Q: An aspartate on a strand of the target, a cellulose binding domain-containing protein from Myxococcota, lies near glutamates and a run of valines. How does an 86-residue minibinder meet it?
The target sequence is MRAAPRARRRPLLALLGAALVFACRGEGEVLELAGGEPGDGRCGLVVVDASEGLAVARVLTSDWVSGSCYELTLTNTGAARAAWWVQLATDAVTVDRWNHAATDLGGGLFEWRGIVASNNVELEPQGTAVVGTCLEC
The starting binder is NLAEMLRELIARRLREIEEREERREEQRQRRREMAPLLAKGGRTPESREAIRENRRMQLQGALDMMMIKAHVVIIAIFLVIIEYLD

A: With two helices. On the first, binder R31 pairs with that aspartate, D49, while R20 and R24 pair with target E52. On the second, binder I51, N54 and Q58 meet the target around V46 and V48. All structures and effects here come from computation, with no experiment behind them. Mutations are always in the binder, and each design is compared with the template, the best so far.

Q: What do A35R and K69H do? A35 grazes target A89, G107 and L109, and K69 grazes E27.

A: The calculation disfavors them, and no reliable pose emerges. Arginine may be too bulky for that spot, or histidine a poor partner for glutamate.

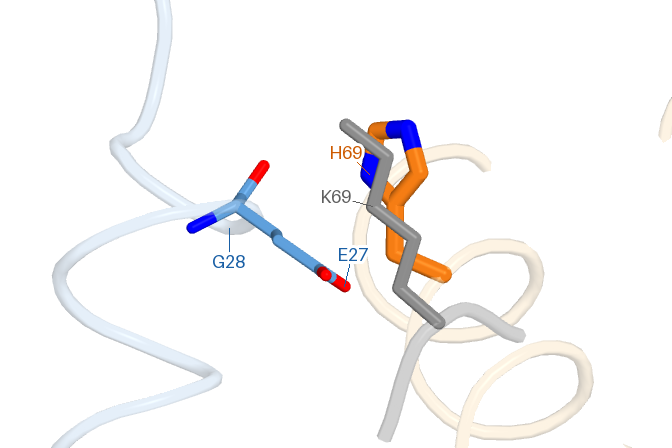
K69H overlaid on the earlier pose near target E27 and G28, with the old side chain gray, the new orange and target residues blue. The close-ups each come from a single predicted structure, whose polar contacts are dashed; the text counts only contacts that most of the models share.

Q: And R12E with R13L? Neither arginine keeps a target contact.

A: The predicted effect is positive, and this becomes the template. The new residues make no lasting contact either, so the interface offers no explanation.

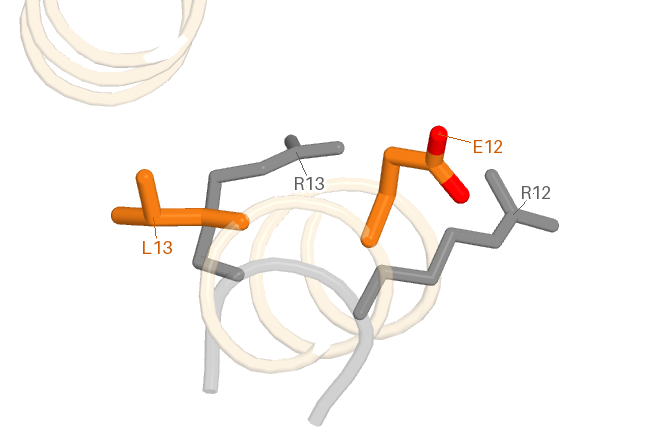
R12E and R13L, the old binder overlaid on the new pose, with no target residue nearby.

Q: What about I51V, I77V and E83R? I51 rests on target P38 and V46, I77 brushes L16, and E83 pairs with R8 and lies against L12.

A: They are predicted to weaken binding greatly. V51 only skims V46, while V77 and R83 hold nothing. Reduced packing and the lost salt bridge could both contribute.

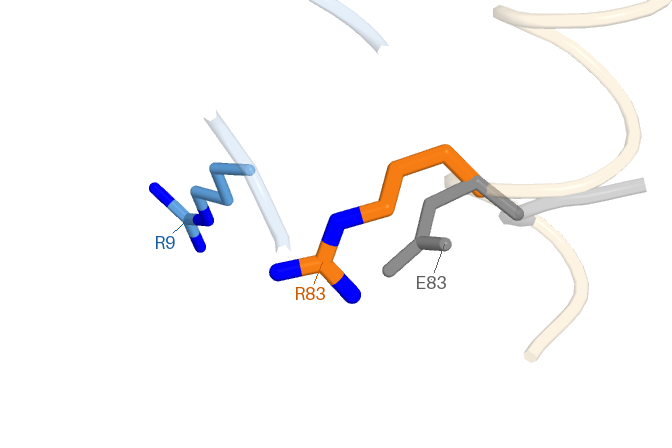
E83R near target R9, the old binder overlaid on the new pose.

Q: How do A3K, L63E and F78M fare? None of the old residues holds the target.

A: The design scores far above the template and replaces it, keeping R12E and R13L. The new residues also stay off the target, but binder R28 now forms salt bridges with E29, D49 and E52, while R20 releases E52. The benefit seems indirect and cannot be assigned to one mutation.

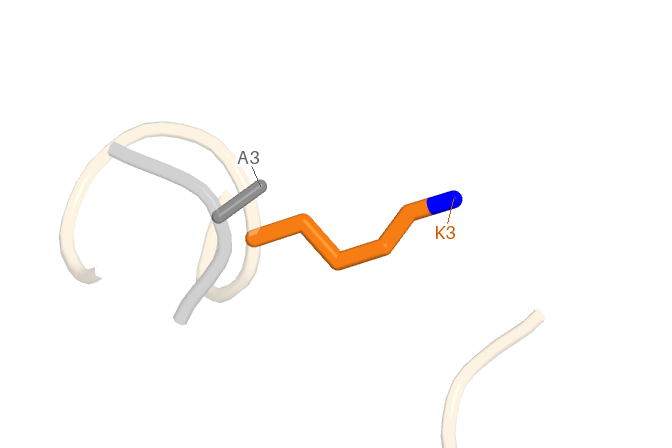
A3K, the old binder overlaid on the new pose, with no target residue nearby.

Q: What of K40H and I51R? K40 grazes target D91, and I51 sits on P38 and V46.

A: The calculation strongly disfavors them. H40 hydrogen-bonds to D91 and R51 pairs with target D40, but R51 leaves P38 and approaches the target's positive R58. Lost packing and repulsion may outweigh the gains.

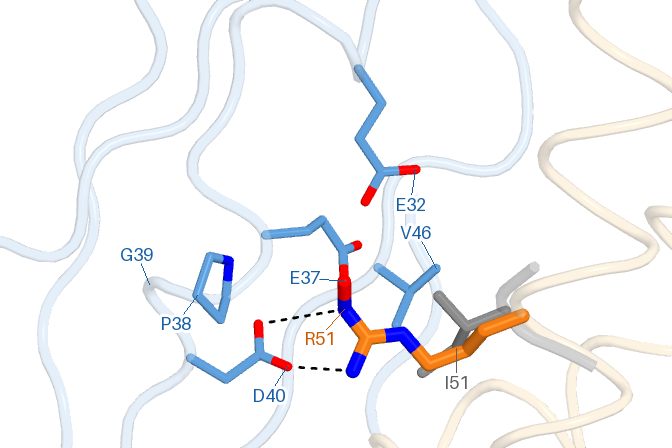
I51R beside target P38, D40 and V46.

Q: And R28P, N54D and M65I? R28 bridges target E29, D49 and E52, N54 hydrogen-bonds to the V47 backbone, and M65 leans on E27.

A: The predicted effect is strongly negative, with no dependable pose. Proline removes a positive charge and can disrupt a helix, while aspartate's side chain cannot donate hydrogen bonds as asparagine's does. Either might matter.

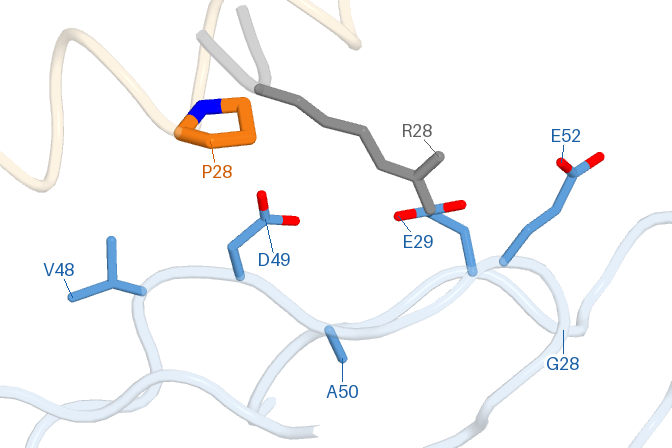
R28P near target E29, D49 and E52.

Q: What happens with A35E, A62I and Y84L? A35 lies against target L109, A62 against E29, and Y84 has no lasting partner.

A: They score far below the template, and the pose is uncertain. The alanines may occupy spaces too tight for larger residues.

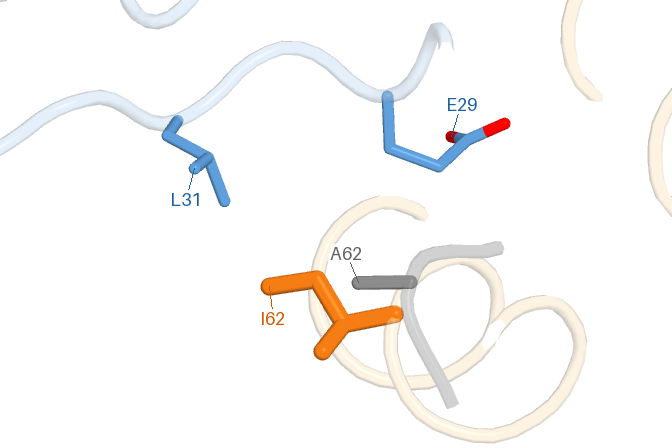
A62I overlaid on the earlier pose near target E29 and L31.

Q: And K40Q with Y84R? K40 brushes target D91, and Y84 is free.

A: The predicted effect is about neutral, so the template stays. Q40 still brushes D91, and R84 nears the like-charged target R9. Both positions seem peripheral.

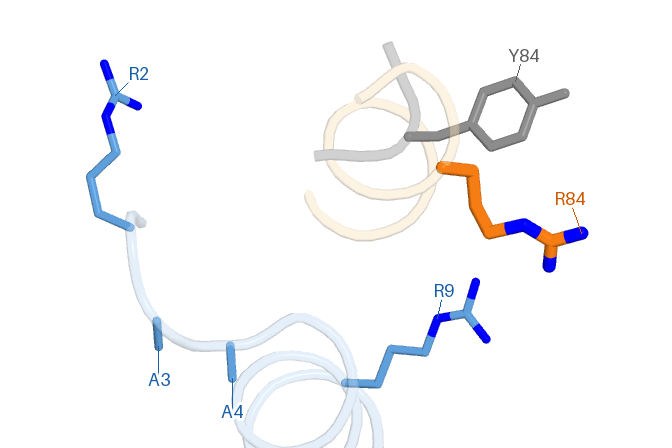
Y84R near target A4 and R9.

Q: What about R28K, I51L and A76W? R28 bridges the target's acidic cluster, I51 covers P38 and V46, and A76 meets L16.

A: They are predicted to destabilize the complex greatly. The pose moves: L51 retains its partners, but K28 rests on D49 without salt bridges, and W76 leaves L16. Lysine may not span the acids as arginine's broad tip does, and tryptophan may not fit.

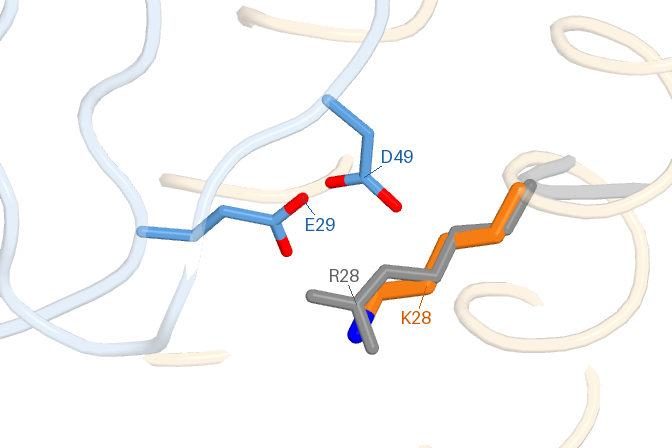
R28K near target E29 and D49, the old binder overlaid on the new pose.

Q: How about L38F and K69Q? L38 touches target V46, while K69 lies along F22, A23 and E27 and hydrogen-bonds to the R25 backbone.

A: This pair scores below the template. F38 adds contact with V48, while Q69 loses E27 and bonds to the G26 backbone instead. Losing a positive charge near E27 may be the cost.

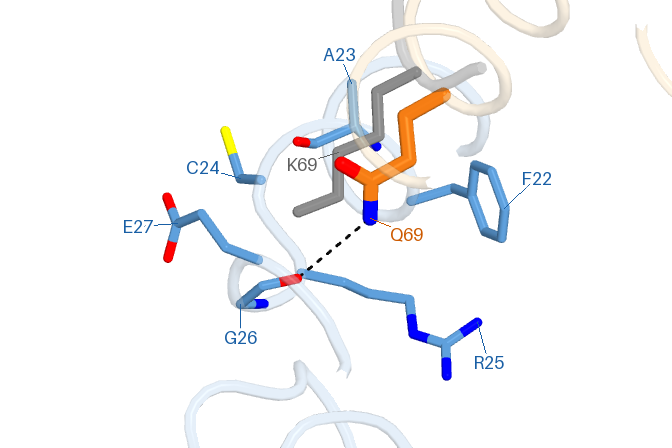
K69Q beside target F22, A23, R25, G26 and E27.

Q: And L38V, I51K and Y84R? L38 and I51 share target V46, I51 also covers P38, and Y84 is free.

A: Predicted binding weakens sharply. V38 meets V46 and A89, R84 skims R9, and K51 trades P38 for a salt bridge with target D40. As with arginine, that charge pair may not replace hydrophobic packing.

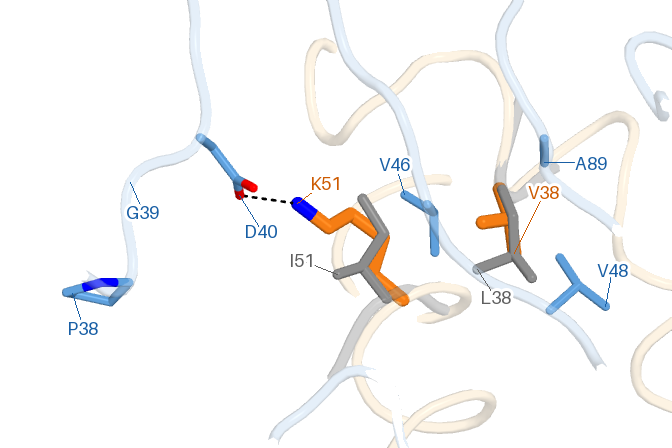
I51K and L38V near target P38, D40, V46 and A89.

Q: What do R28E and Q58R do? R28 pairs with the target's acids, and Q58 rests on V30 and bonds to the V47 backbone.

A: Their predicted effect is negative. R58 of the binder pairs with D49, but E28 holds nothing, and binder R24 loses E29 and E52. Glutamate is probably repelled here, perhaps with some compensation from the new arginine.

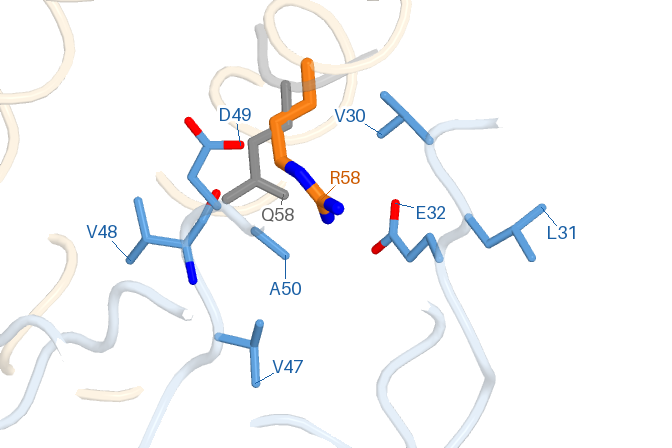
Q58R near target V30, V47 and D49.

Q: What of N54V and Q58N? Both old residues hydrogen-bond to the target's V47 backbone.

A: The pair is strongly disfavored by the calculation. V54 only grazes V47, and N58 only L31. Valine's side chain cannot hydrogen-bond, and asparagine may fall short of the strand.

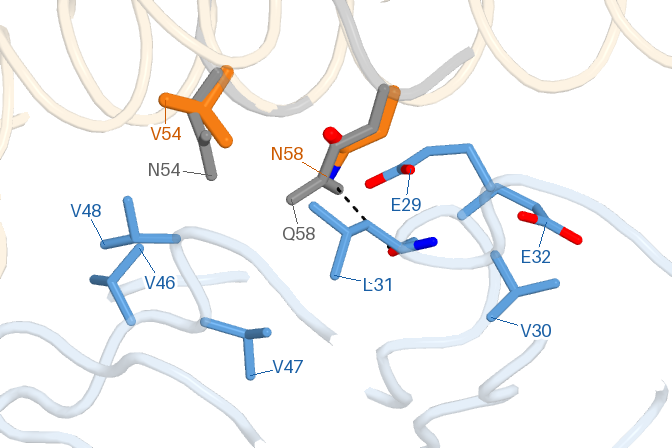
Q58N and N54V near target V30, L31 and V47.

Q: And L79F with V80I? L79 lies on target L15, and V80 brushes L12.

A: The design scores about level with the template, which stays. F79 leaves L15, while I80 settles against L12 and L16, so loss and gain may cancel.

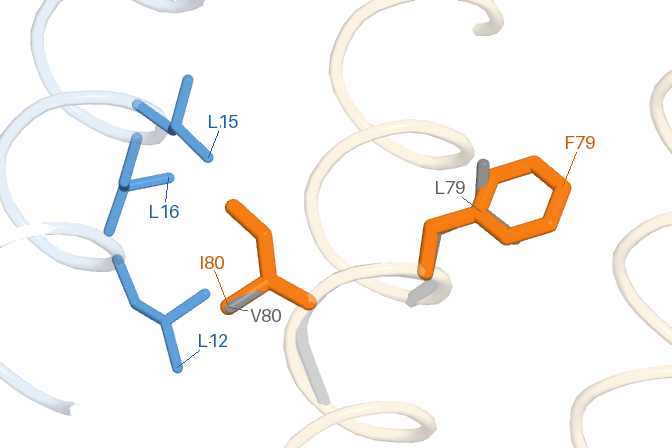
V80I and L79F near target L12, L15 and L16, the old binder overlaid on the new pose.

Q: What about N54V with I68L? N54 bonds to the target's V47 backbone, and I68 rests on F22.

A: They are predicted to weaken binding greatly. L68 keeps F22, while V54 again only skims V47, making the missing hydrogen bond the likelier cause.

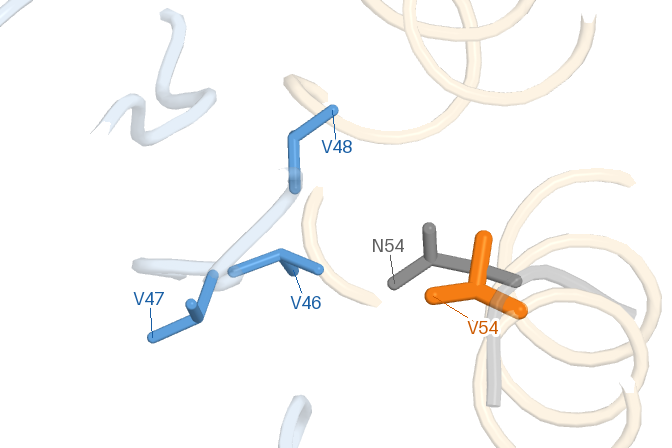
N54V beside target V46, V47 and V48.

Q: And N54M, I68V and Y84R? N54 holds the target's V47 backbone, I68 meets F22, and Y84 is free.

A: The predicted effect is strongly negative. In a shifted pose, M54 lies against V46 and V48, while V68 and R84 hold nothing. Packing apparently cannot replace the hydrogen bond, though losing F22 may also hurt.

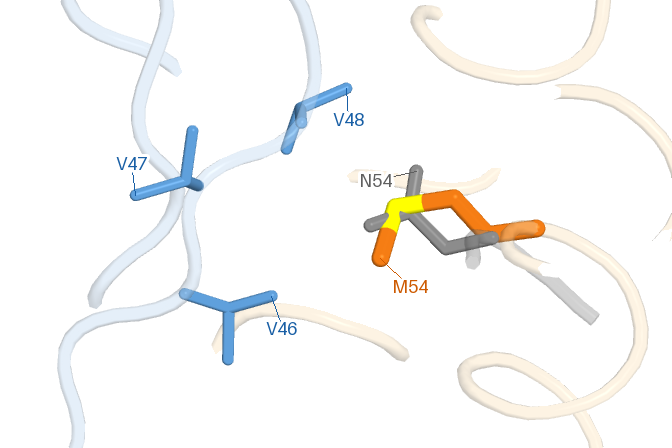
N54M beside target V46, V47 and V48.

Q: How do R31S and R43N fare? R31 pairs with target D49 and bonds to the V48 backbone, and R43, in the binder's loop, pairs with D91.

A: The calculation disfavors them. S31 just brushes V48, and N43 has no lasting partner. Short, neutral side chains give up the salt bridges, which probably explains the drop.

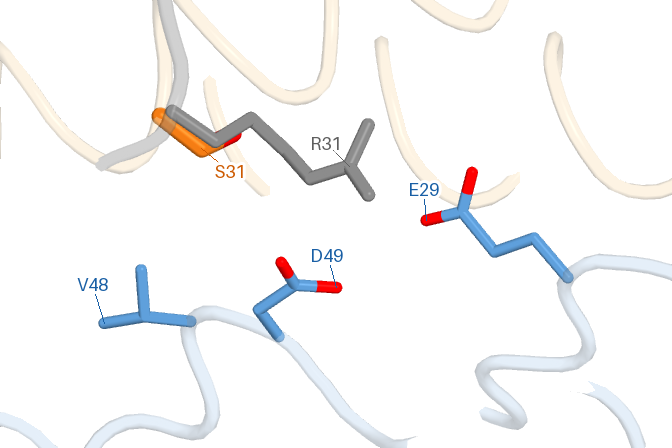
R31S near target E29, V48 and D49.

Q: What about R28Y and V73M? R28 bridges target E29, D49 and E52, and V73 sits on L20.

A: They are predicted to destabilize the complex severely. The binder shifts, Y28 only grazes Q87, M73 leaves L20, and binder R24 loses its salt bridges. Uncharged tyrosine probably cannot anchor the acidic cluster.

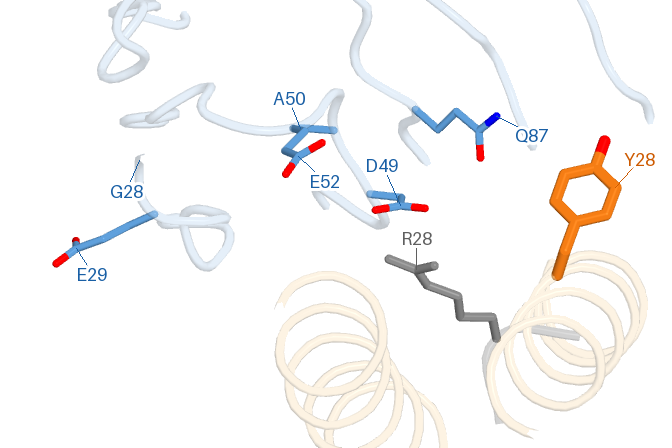
R28Y near target E29, D49, E52 and Q87.

Q: Which design is best overall?

A: The template carrying A3K, R12E, R13L, L63E and F78M. It scores far above the start, with a confidently predicted interface, although none of these residues steadily touches the target.
Its sequence is NLKEMLRELIAELLREIEEREERREEQRQRRREMAPLLAKGGRTPESREAIRENRRMQLQGAEDMMMIKAHVVIIAIMLVIIEYLD

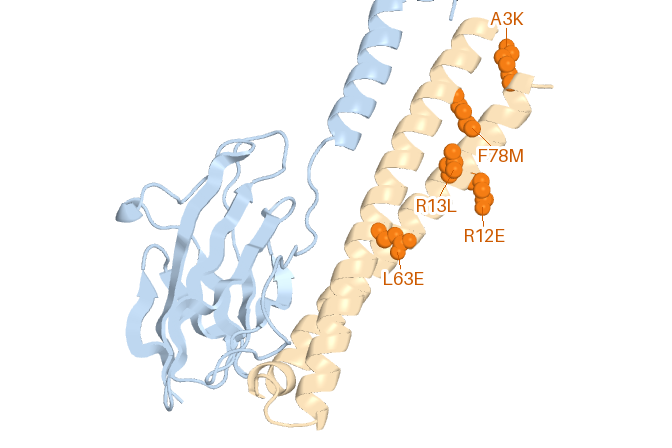
The final complex, target pale blue and binder pale orange, with side chains that differ from the start as orange spheres.

Q: What does this target want from a binder?

A: The predictions favor arginines at binder positions 24, 28, 31 and 32 facing the target's acidic E29, D49 and E52, with another at 43 for D91. They favor amides at 54 and 58 that reach the V47 backbone, and a full-sized hydrophobic residue at 51 over P38 and V46.

Along the target's leucine-rich helix, the modelled fit uses hydrophobic binder residues I68, V72, V73, A76 and L79, with K69 near target E27 and E83 paired with target R8.

Because the mutations come in groups, individual effects remain inferences. Still, the predictions argue against replacing binder R28, putting a positive charge at 51, making 54 nonpolar, or enlarging the closely packed alanines at 35, 62 and 76.